Side-chain replacements in a minibinder against a DUF6471 protein

The target is a DUF6471 domain-containing protein from Burkholderiaceae.

Target sequence: MDWYQVARNVLRAELVRHGVSYRQLATLLANIGVRETERSIANKLSRGSFSFAFYLQCMRALGRTDFRVDLTDVT

Starting binder sequence: SSKLSPEQKAEIVRRLFGILAARLELKEEGKLSPNAVKALEAKVEELINEFKEEATESDANDLRKIFREFVEENQ

Predicted complex (target, then binder):
């Protein structure tokens, strides 16, 4: 319900913190093979119409590797 | 109604993304294995339990739904 709006707000805050525009985010996403236009990004972040997979791709594109999840028993 | 503060919701979302990001590190070339899904699910349940005094059952179900959607996208 509101959890997608929370994710949108977290992503927007990360973009502000890193000084990353929507155009720059589109470039970063392209660098990891994700095709998004600046307009599509703006629509997603203004309307909250995106999946958690999209948010994850954005965090990956920003170089966020500080997530602390240990799944050593994953086989 | 939920007693989660905006800051707690943001923390939950960041930790959920950390859990889901492990998929990208563990099985980049393929689908999530059943063992990977089980391990990720355990982390999601641990996260939910940590906030059980503030979160409603509706909050918990929403987070589980987000996890299920992610798994379905990556199976």
């Amino acid at each position: 319900m509101d959890w997608y709006q929370v994710a949108r707000n977290v992503l927007r805050a990360e973009l502000v913190r890193h000084g990353v525009s929507y155009r720059q985010l589109a470039t970063l996403l392209a660098n990891i093979g994700v095709r998004e236009t600046e307009r599509s990004i703006a629509n997603k972040l203004s309307r909250g119409s995106f999946s958690f997979a999209f948010y994850l791709q954005c965090m990956r594109a920003l170089g966020r590797t500080d997530f602390r999840v240990d799944l050593t028993d994953v086989t | 109604s939920s007693k989660l503060s905006p800051e707690q919701k943001a923390e939950i979302v960041r930790r959920l993304f950390g859990i889901l990001a492990a998929r990208l590190e563990l099985k980049e070339e393929g689908k999530l294995s059943p063992n990977a899904v089980k391990a990720l699910e355990a982390k999601v349940e641990e996260l939910i339990n940590e906030f059980k005094e503030e979160a409603t059952e509706s909050d918990a179900n929403d987070l589980r739904k987000i996890f299920r959607e992610f798994v379905e996208e990556n199976q």

All structures and effects on binding described here come from computation, and none has been measured.

The binder replacement F17I gives a predicted gain over the starting design. In the binder's first helix, phenylalanine lies against target A7, F52, Y55 and F67. Isoleucine keeps F52 and Y55 and trades the others for L56, suggesting that a compact aliphatic group fits this hydrophobic patch better than a ring. Although binder E69 loses its hydrogen bond to target Y4, the mutant becomes the running best.

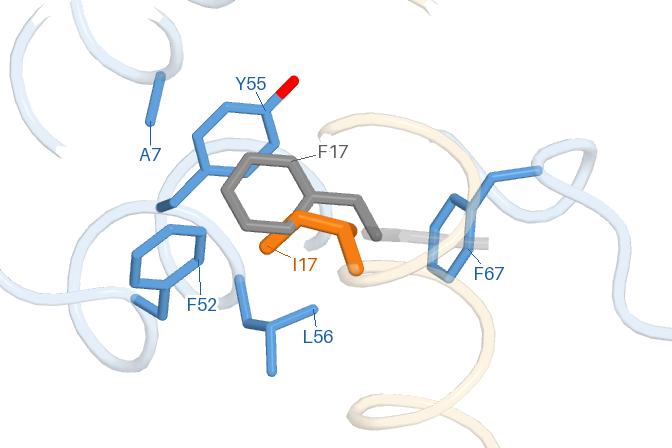
F17I beside target A7, F52, Y55, L56 and F67, with the old side chain gray, the new one orange and target residues blue. These views use one predicted model apiece and draw its polar contacts as dashes; only those that persist from model to model count as bonds in the text.

K9V, also in the first helix, is predicted to weaken binding greatly. Valine meets target M1, W3 and V6 just as lysine does, while binder A21 loses target F67. These contacts do not explain so large an effect, and lysine stays.

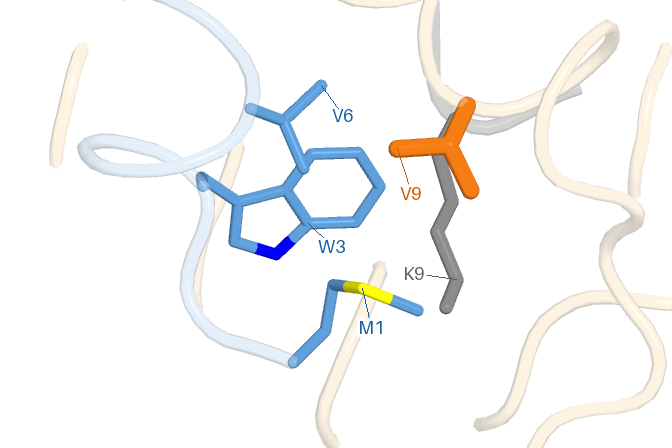
K9V with target M1, W3 and V6.

K9W+I17L+L63E is expected to be a much weaker binder and is dropped. It cannot be placed reliably on the target. The added bulk at position 9 and the charge at position 63, in the third helix, could each disturb packing around target W3, but no replacement can be blamed alone.

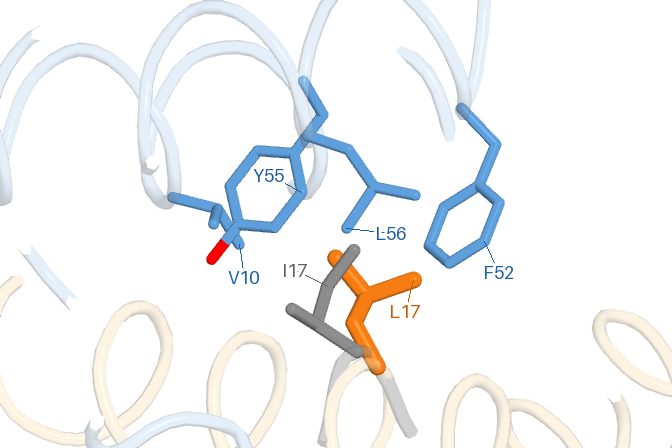
I17L with target V10, F52, Y55 and L56.

L4V+L63V+F70P leaves predicted binding about the same. Binder loop residue 4 loses steady contact with target W3, whereas V63 retains it. In the third helix, P70 only grazes target A53, where phenylalanine covered F52, A53 and L56. New contacts, including binder V13 with target F52, may compensate. The running best is unchanged.

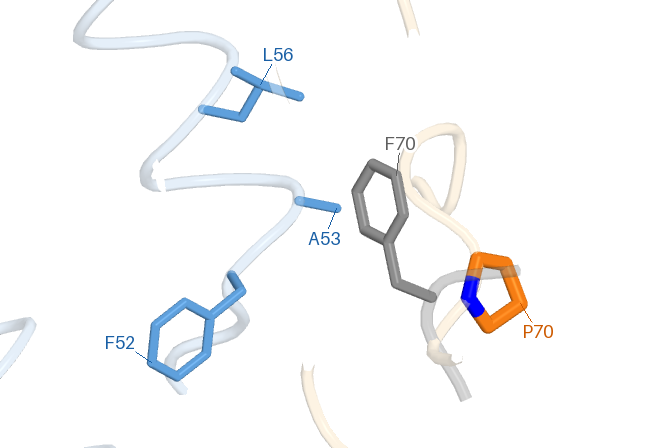
F70P with target F52, A53 and L56.

K9A is predicted to strengthen binding and is carried forward. Alanine keeps lysine's contacts with target M1, W3 and V6. Meanwhile binder L4 reaches target M1, binder L40 reaches target L71, and binder D59 forms a hydrogen bond to target W3. Removing the long, charged chain may let neighboring residues settle around the target's N-terminus.

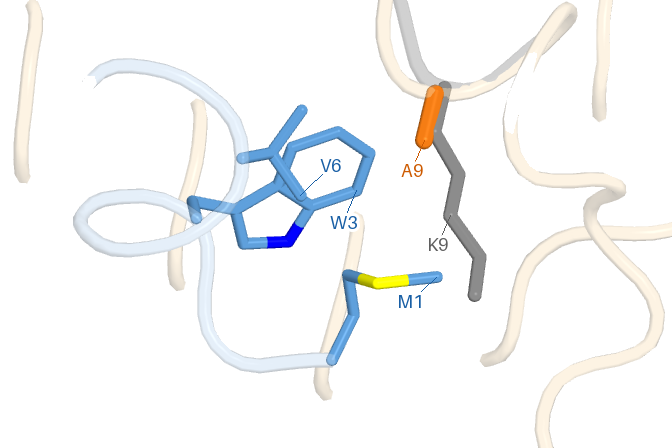
K9A with target M1, W3 and V6.

L4F+A9T+F70T is predicted to bind more tightly and becomes the running best. F4 retains target M1 and W3, T9 retains these and V6, and residue 70 shifts from target A53 and L56 to F52 and A53. The first helix also repacks, with V13 gaining target V10, I17 gaining target M59 and L20 moving from target F52 to L56. The credit cannot be divided among the replacements. Threonine is branched like valine, so branching alone seems an insufficient account of K9V.

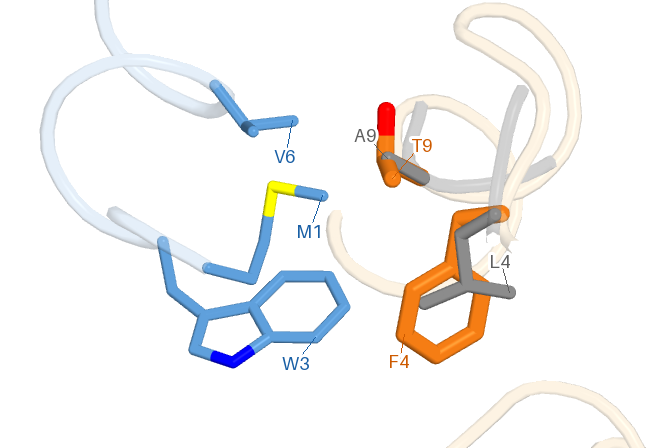
A9T and L4F with target M1, W3 and V6.

D62L, in the third helix, brings a large predicted loss and is not kept. Both side chains touch target W3, but the mutant lacks the hydrogen bond from binder D59 to the backbone of target M1, and binder V13 slips from target V10 to A7. A greasier neighbor for the tryptophan may come at the cost of the polar arrangement nearby.

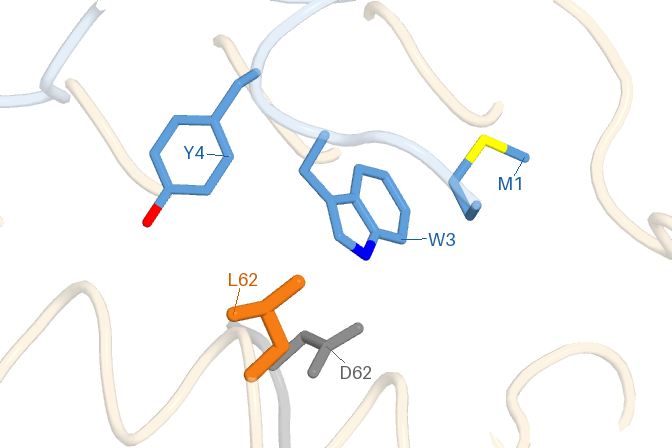
D62L with target M1, W3 and Y4.

The A10I mutant is predicted to bind far more weakly, so alanine remains. Either residue only brushes target V6 and V10 from the first helix. The added bulk wins no firmer local contact and may displace the binder, whose A21 loses target T65 and whose T70 loses target F52.

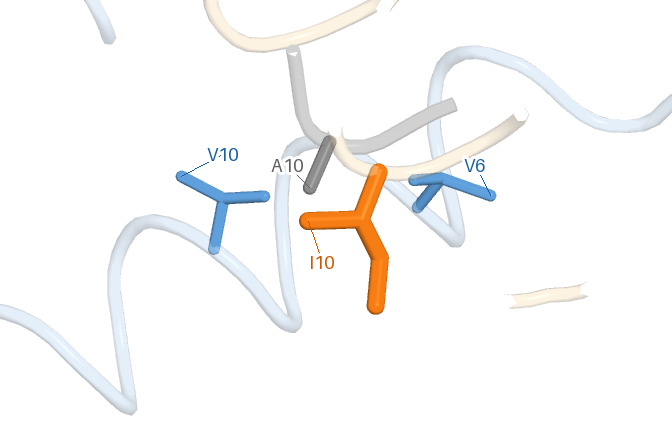
A10I with target V6 and V10.

D59E is predicted to weaken binding sharply and is discarded. From the third helix, aspartate hydrogen-bonds to the backbone of target M1 and rests against W3, whereas glutamate simply lies against M1. The charge is unchanged, so the extra methylene probably spoils the geometry. A new salt bridge between binder E25 and target R68 does not make up the difference.

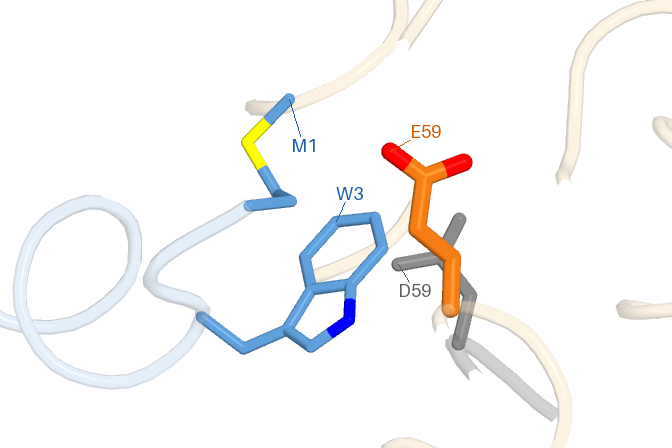
D59E with target M1 and W3.

L63P produces a large predicted loss, and leucine is retained. Leucine contacts target W3, while the mutant has no dependable bound model. Proline lacks a backbone amide hydrogen and may distort the third helix where it meets that tryptophan.

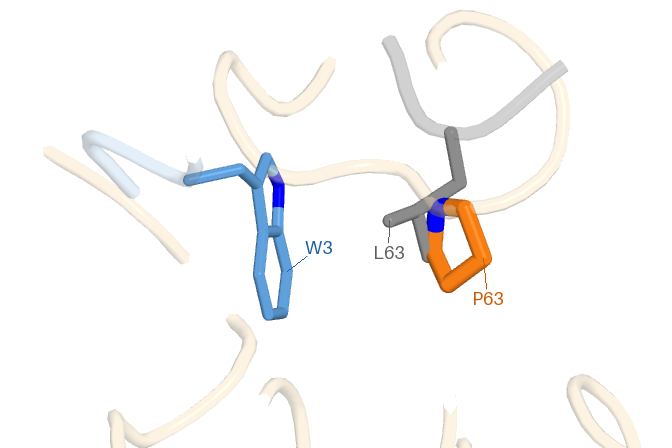
L63P laid onto the earlier design's pose, beside target W3.

I17V makes essentially no difference to predicted binding. The shorter valine keeps target Y55 and L56 but gives up F52 and M59, suggesting that either compact, branched hydrophobic residue fills the site adequately. The running best keeps isoleucine.

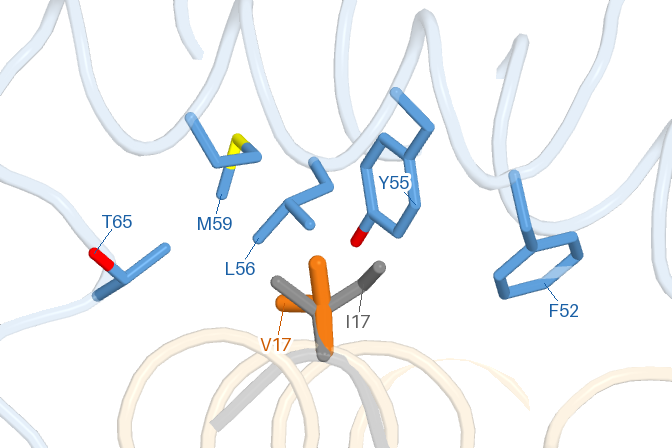
I17V with target F52, Y55, L56, M59 and T65.

With L16K, the design is expected to be a far weaker binder, and leucine stays. This first-helix residue makes only glancing contact with target F52, yet the mutant's placement becomes uncertain. Lysine may bring a charge into nonpolar surroundings or disrupt the binder's own core.

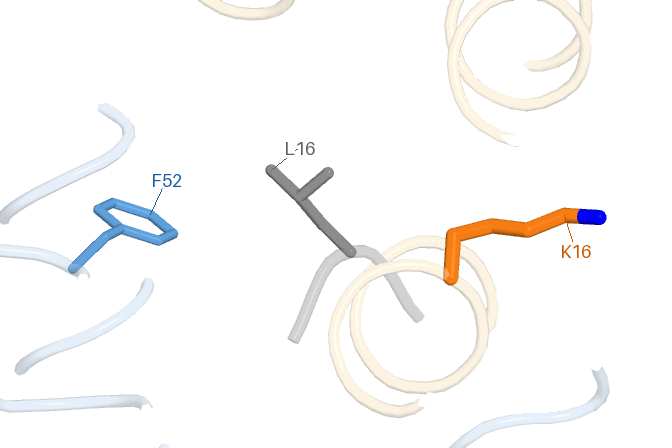
L16K laid onto the earlier design's pose, beside target F52.

V13E+L20V+D59S carries a large predicted loss and is set aside. In the running best, V13 nestles among target W3, V6, V10, F52 and Y55, L20 meets target L56, and D59 bonds to target M1. The mutant's contacts cannot be assigned with confidence. Burying glutamate at position 13 is a plausible cause, though its effect is not isolated.

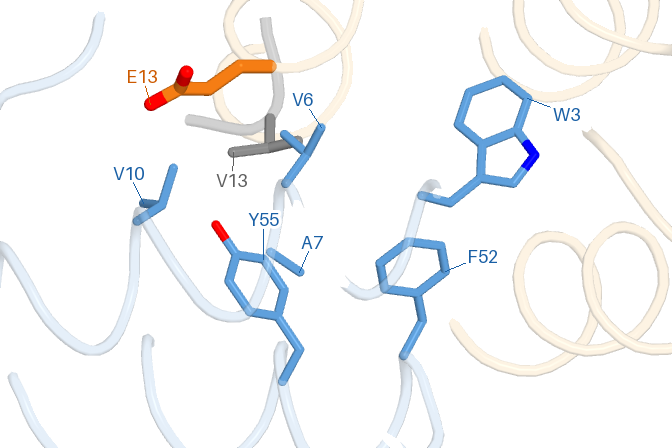
V13E with target W3, V6, A7, V10, F52 and Y55.

A22S, in the first helix, is predicted to weaken binding greatly and is not adopted. Alanine skims target L71, while serine contacts it more fully and hydrogen-bonds to the backbone of target V69. However, binder V13 and R14 lose target V10, and binder A21 loses target T65. The new bond may be bought with a poorer fit along the helix.

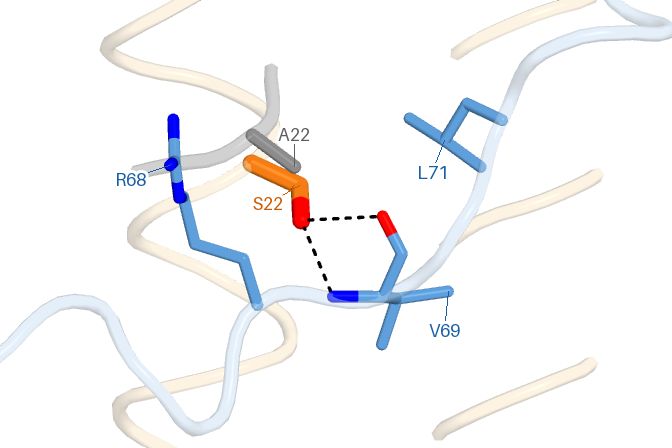
A22S with target R68, V69 and L71.

The I66M mutant is predicted to bind much more weakly, leaving the running best in place. Both side chains reach target W3, Y4 and F52 from the third helix, but with methionine the bond between binder D59 and target M1 disappears. The stiffer isoleucine may hold this region in better alignment.

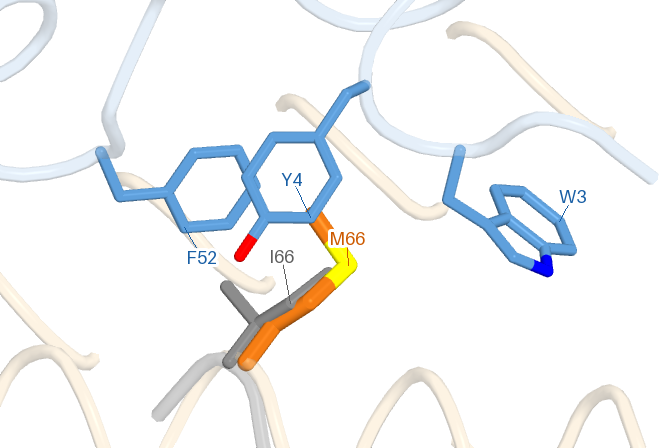
I66M with target W3, Y4 and F52.

L26V gives a large predicted loss and is dropped. Late in the first helix, leucine lightly touches target L71 and T75, and valine reaches only L71. That small difference hardly explains the result. The effect may be indirect, since binder A21, D59 and E73 lose interactions with target T65, M1 and A53, respectively.

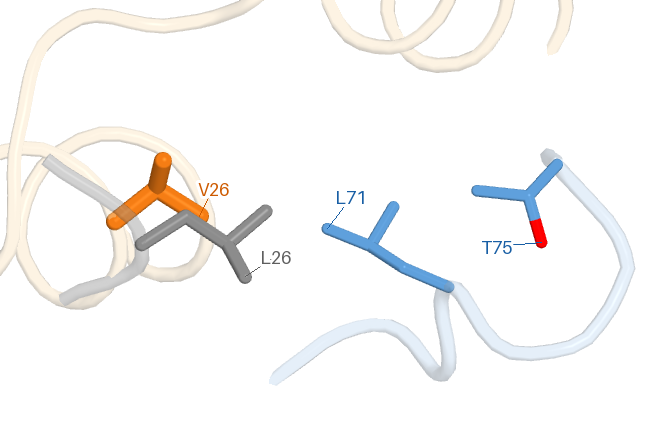
L26V with target L71 and T75.

A21T+L63Y+T70W is expected to be a much weaker binder and is not carried forward. The original residues meet target T65, W3 and the F52 and A53 pair, respectively, but no reliable arrangement emerges for the mutant. Every replacement adds bulk, so crowding is possible at any of these sites.

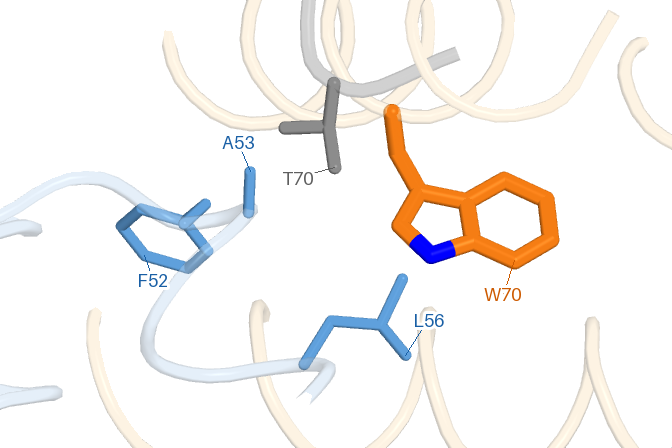
T70W laid onto the earlier design's pose, beside target F52, A53 and L56.

T9K+L20G+T70F is predicted to bind far more weakly and is discarded. K9 keeps target M1, W3 and V6, and F70 adds target L56, but G20 scarcely reaches L56 and binder D59 loses its bond to target M1. Glycine removes a hydrophobic side chain and may loosen the first helix, although its effect cannot be separated from those of the two reversions.

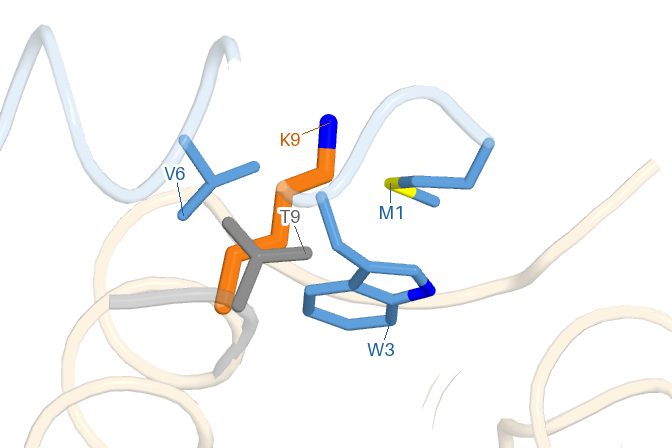
T9K with target M1, W3 and V6.

The best design overall carries L4F+K9T+F17I+F70T relative to the start. It is predicted to bind far more tightly than the starting design, and its interface is modelled with confidence.

Final binder sequence: SSKFSPEQTAEIVRRLIGILAARLELKEEGKLSPNAVKALEAKVEELINEFKEEATESDANDLRKIFRETVEENQ

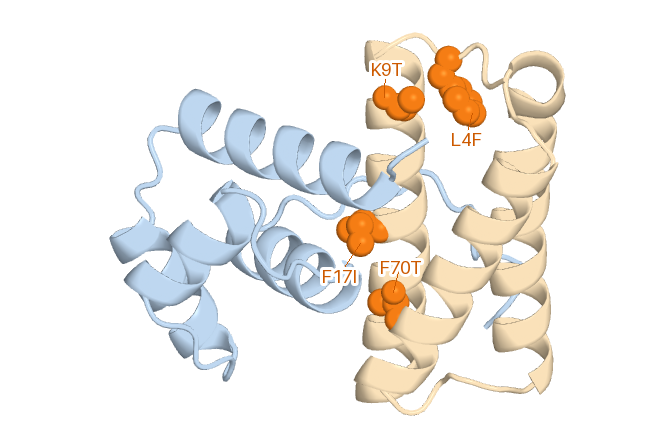
The final complex, with the target pale blue, the binder pale orange and side chains that differ from the start as orange spheres.

The predictions favor a binder that covers the target's hydrophobic helical face with aliphatic side chains. Binder V13, isoleucine or valine at 17, and L20 together cover target F52, Y55 and L56, while binder I66 spans target W3, Y4 and F52. At the edge, binder E28 forms a modelled salt bridge with target R60, though no mutant tests it.

Target W3 is the other focus, surrounded by binder residues including F4, T9, I12, D59, D62 and L63. Here the predictions favor alanine at 9, or threonine together with F4 and T70, and aspartate at both 59 and 62, with D59 bonding to the backbone of target M1.

They disfavor valine at 9 or 26, isoleucine at 10, lysine at 16, serine at 22, proline at 63 and methionine at 66. Even lightly touching positions can be sensitive, and an added hydrogen bond or a larger hydrophobic group is no assurance of a predicted gain when the surrounding contacts shift.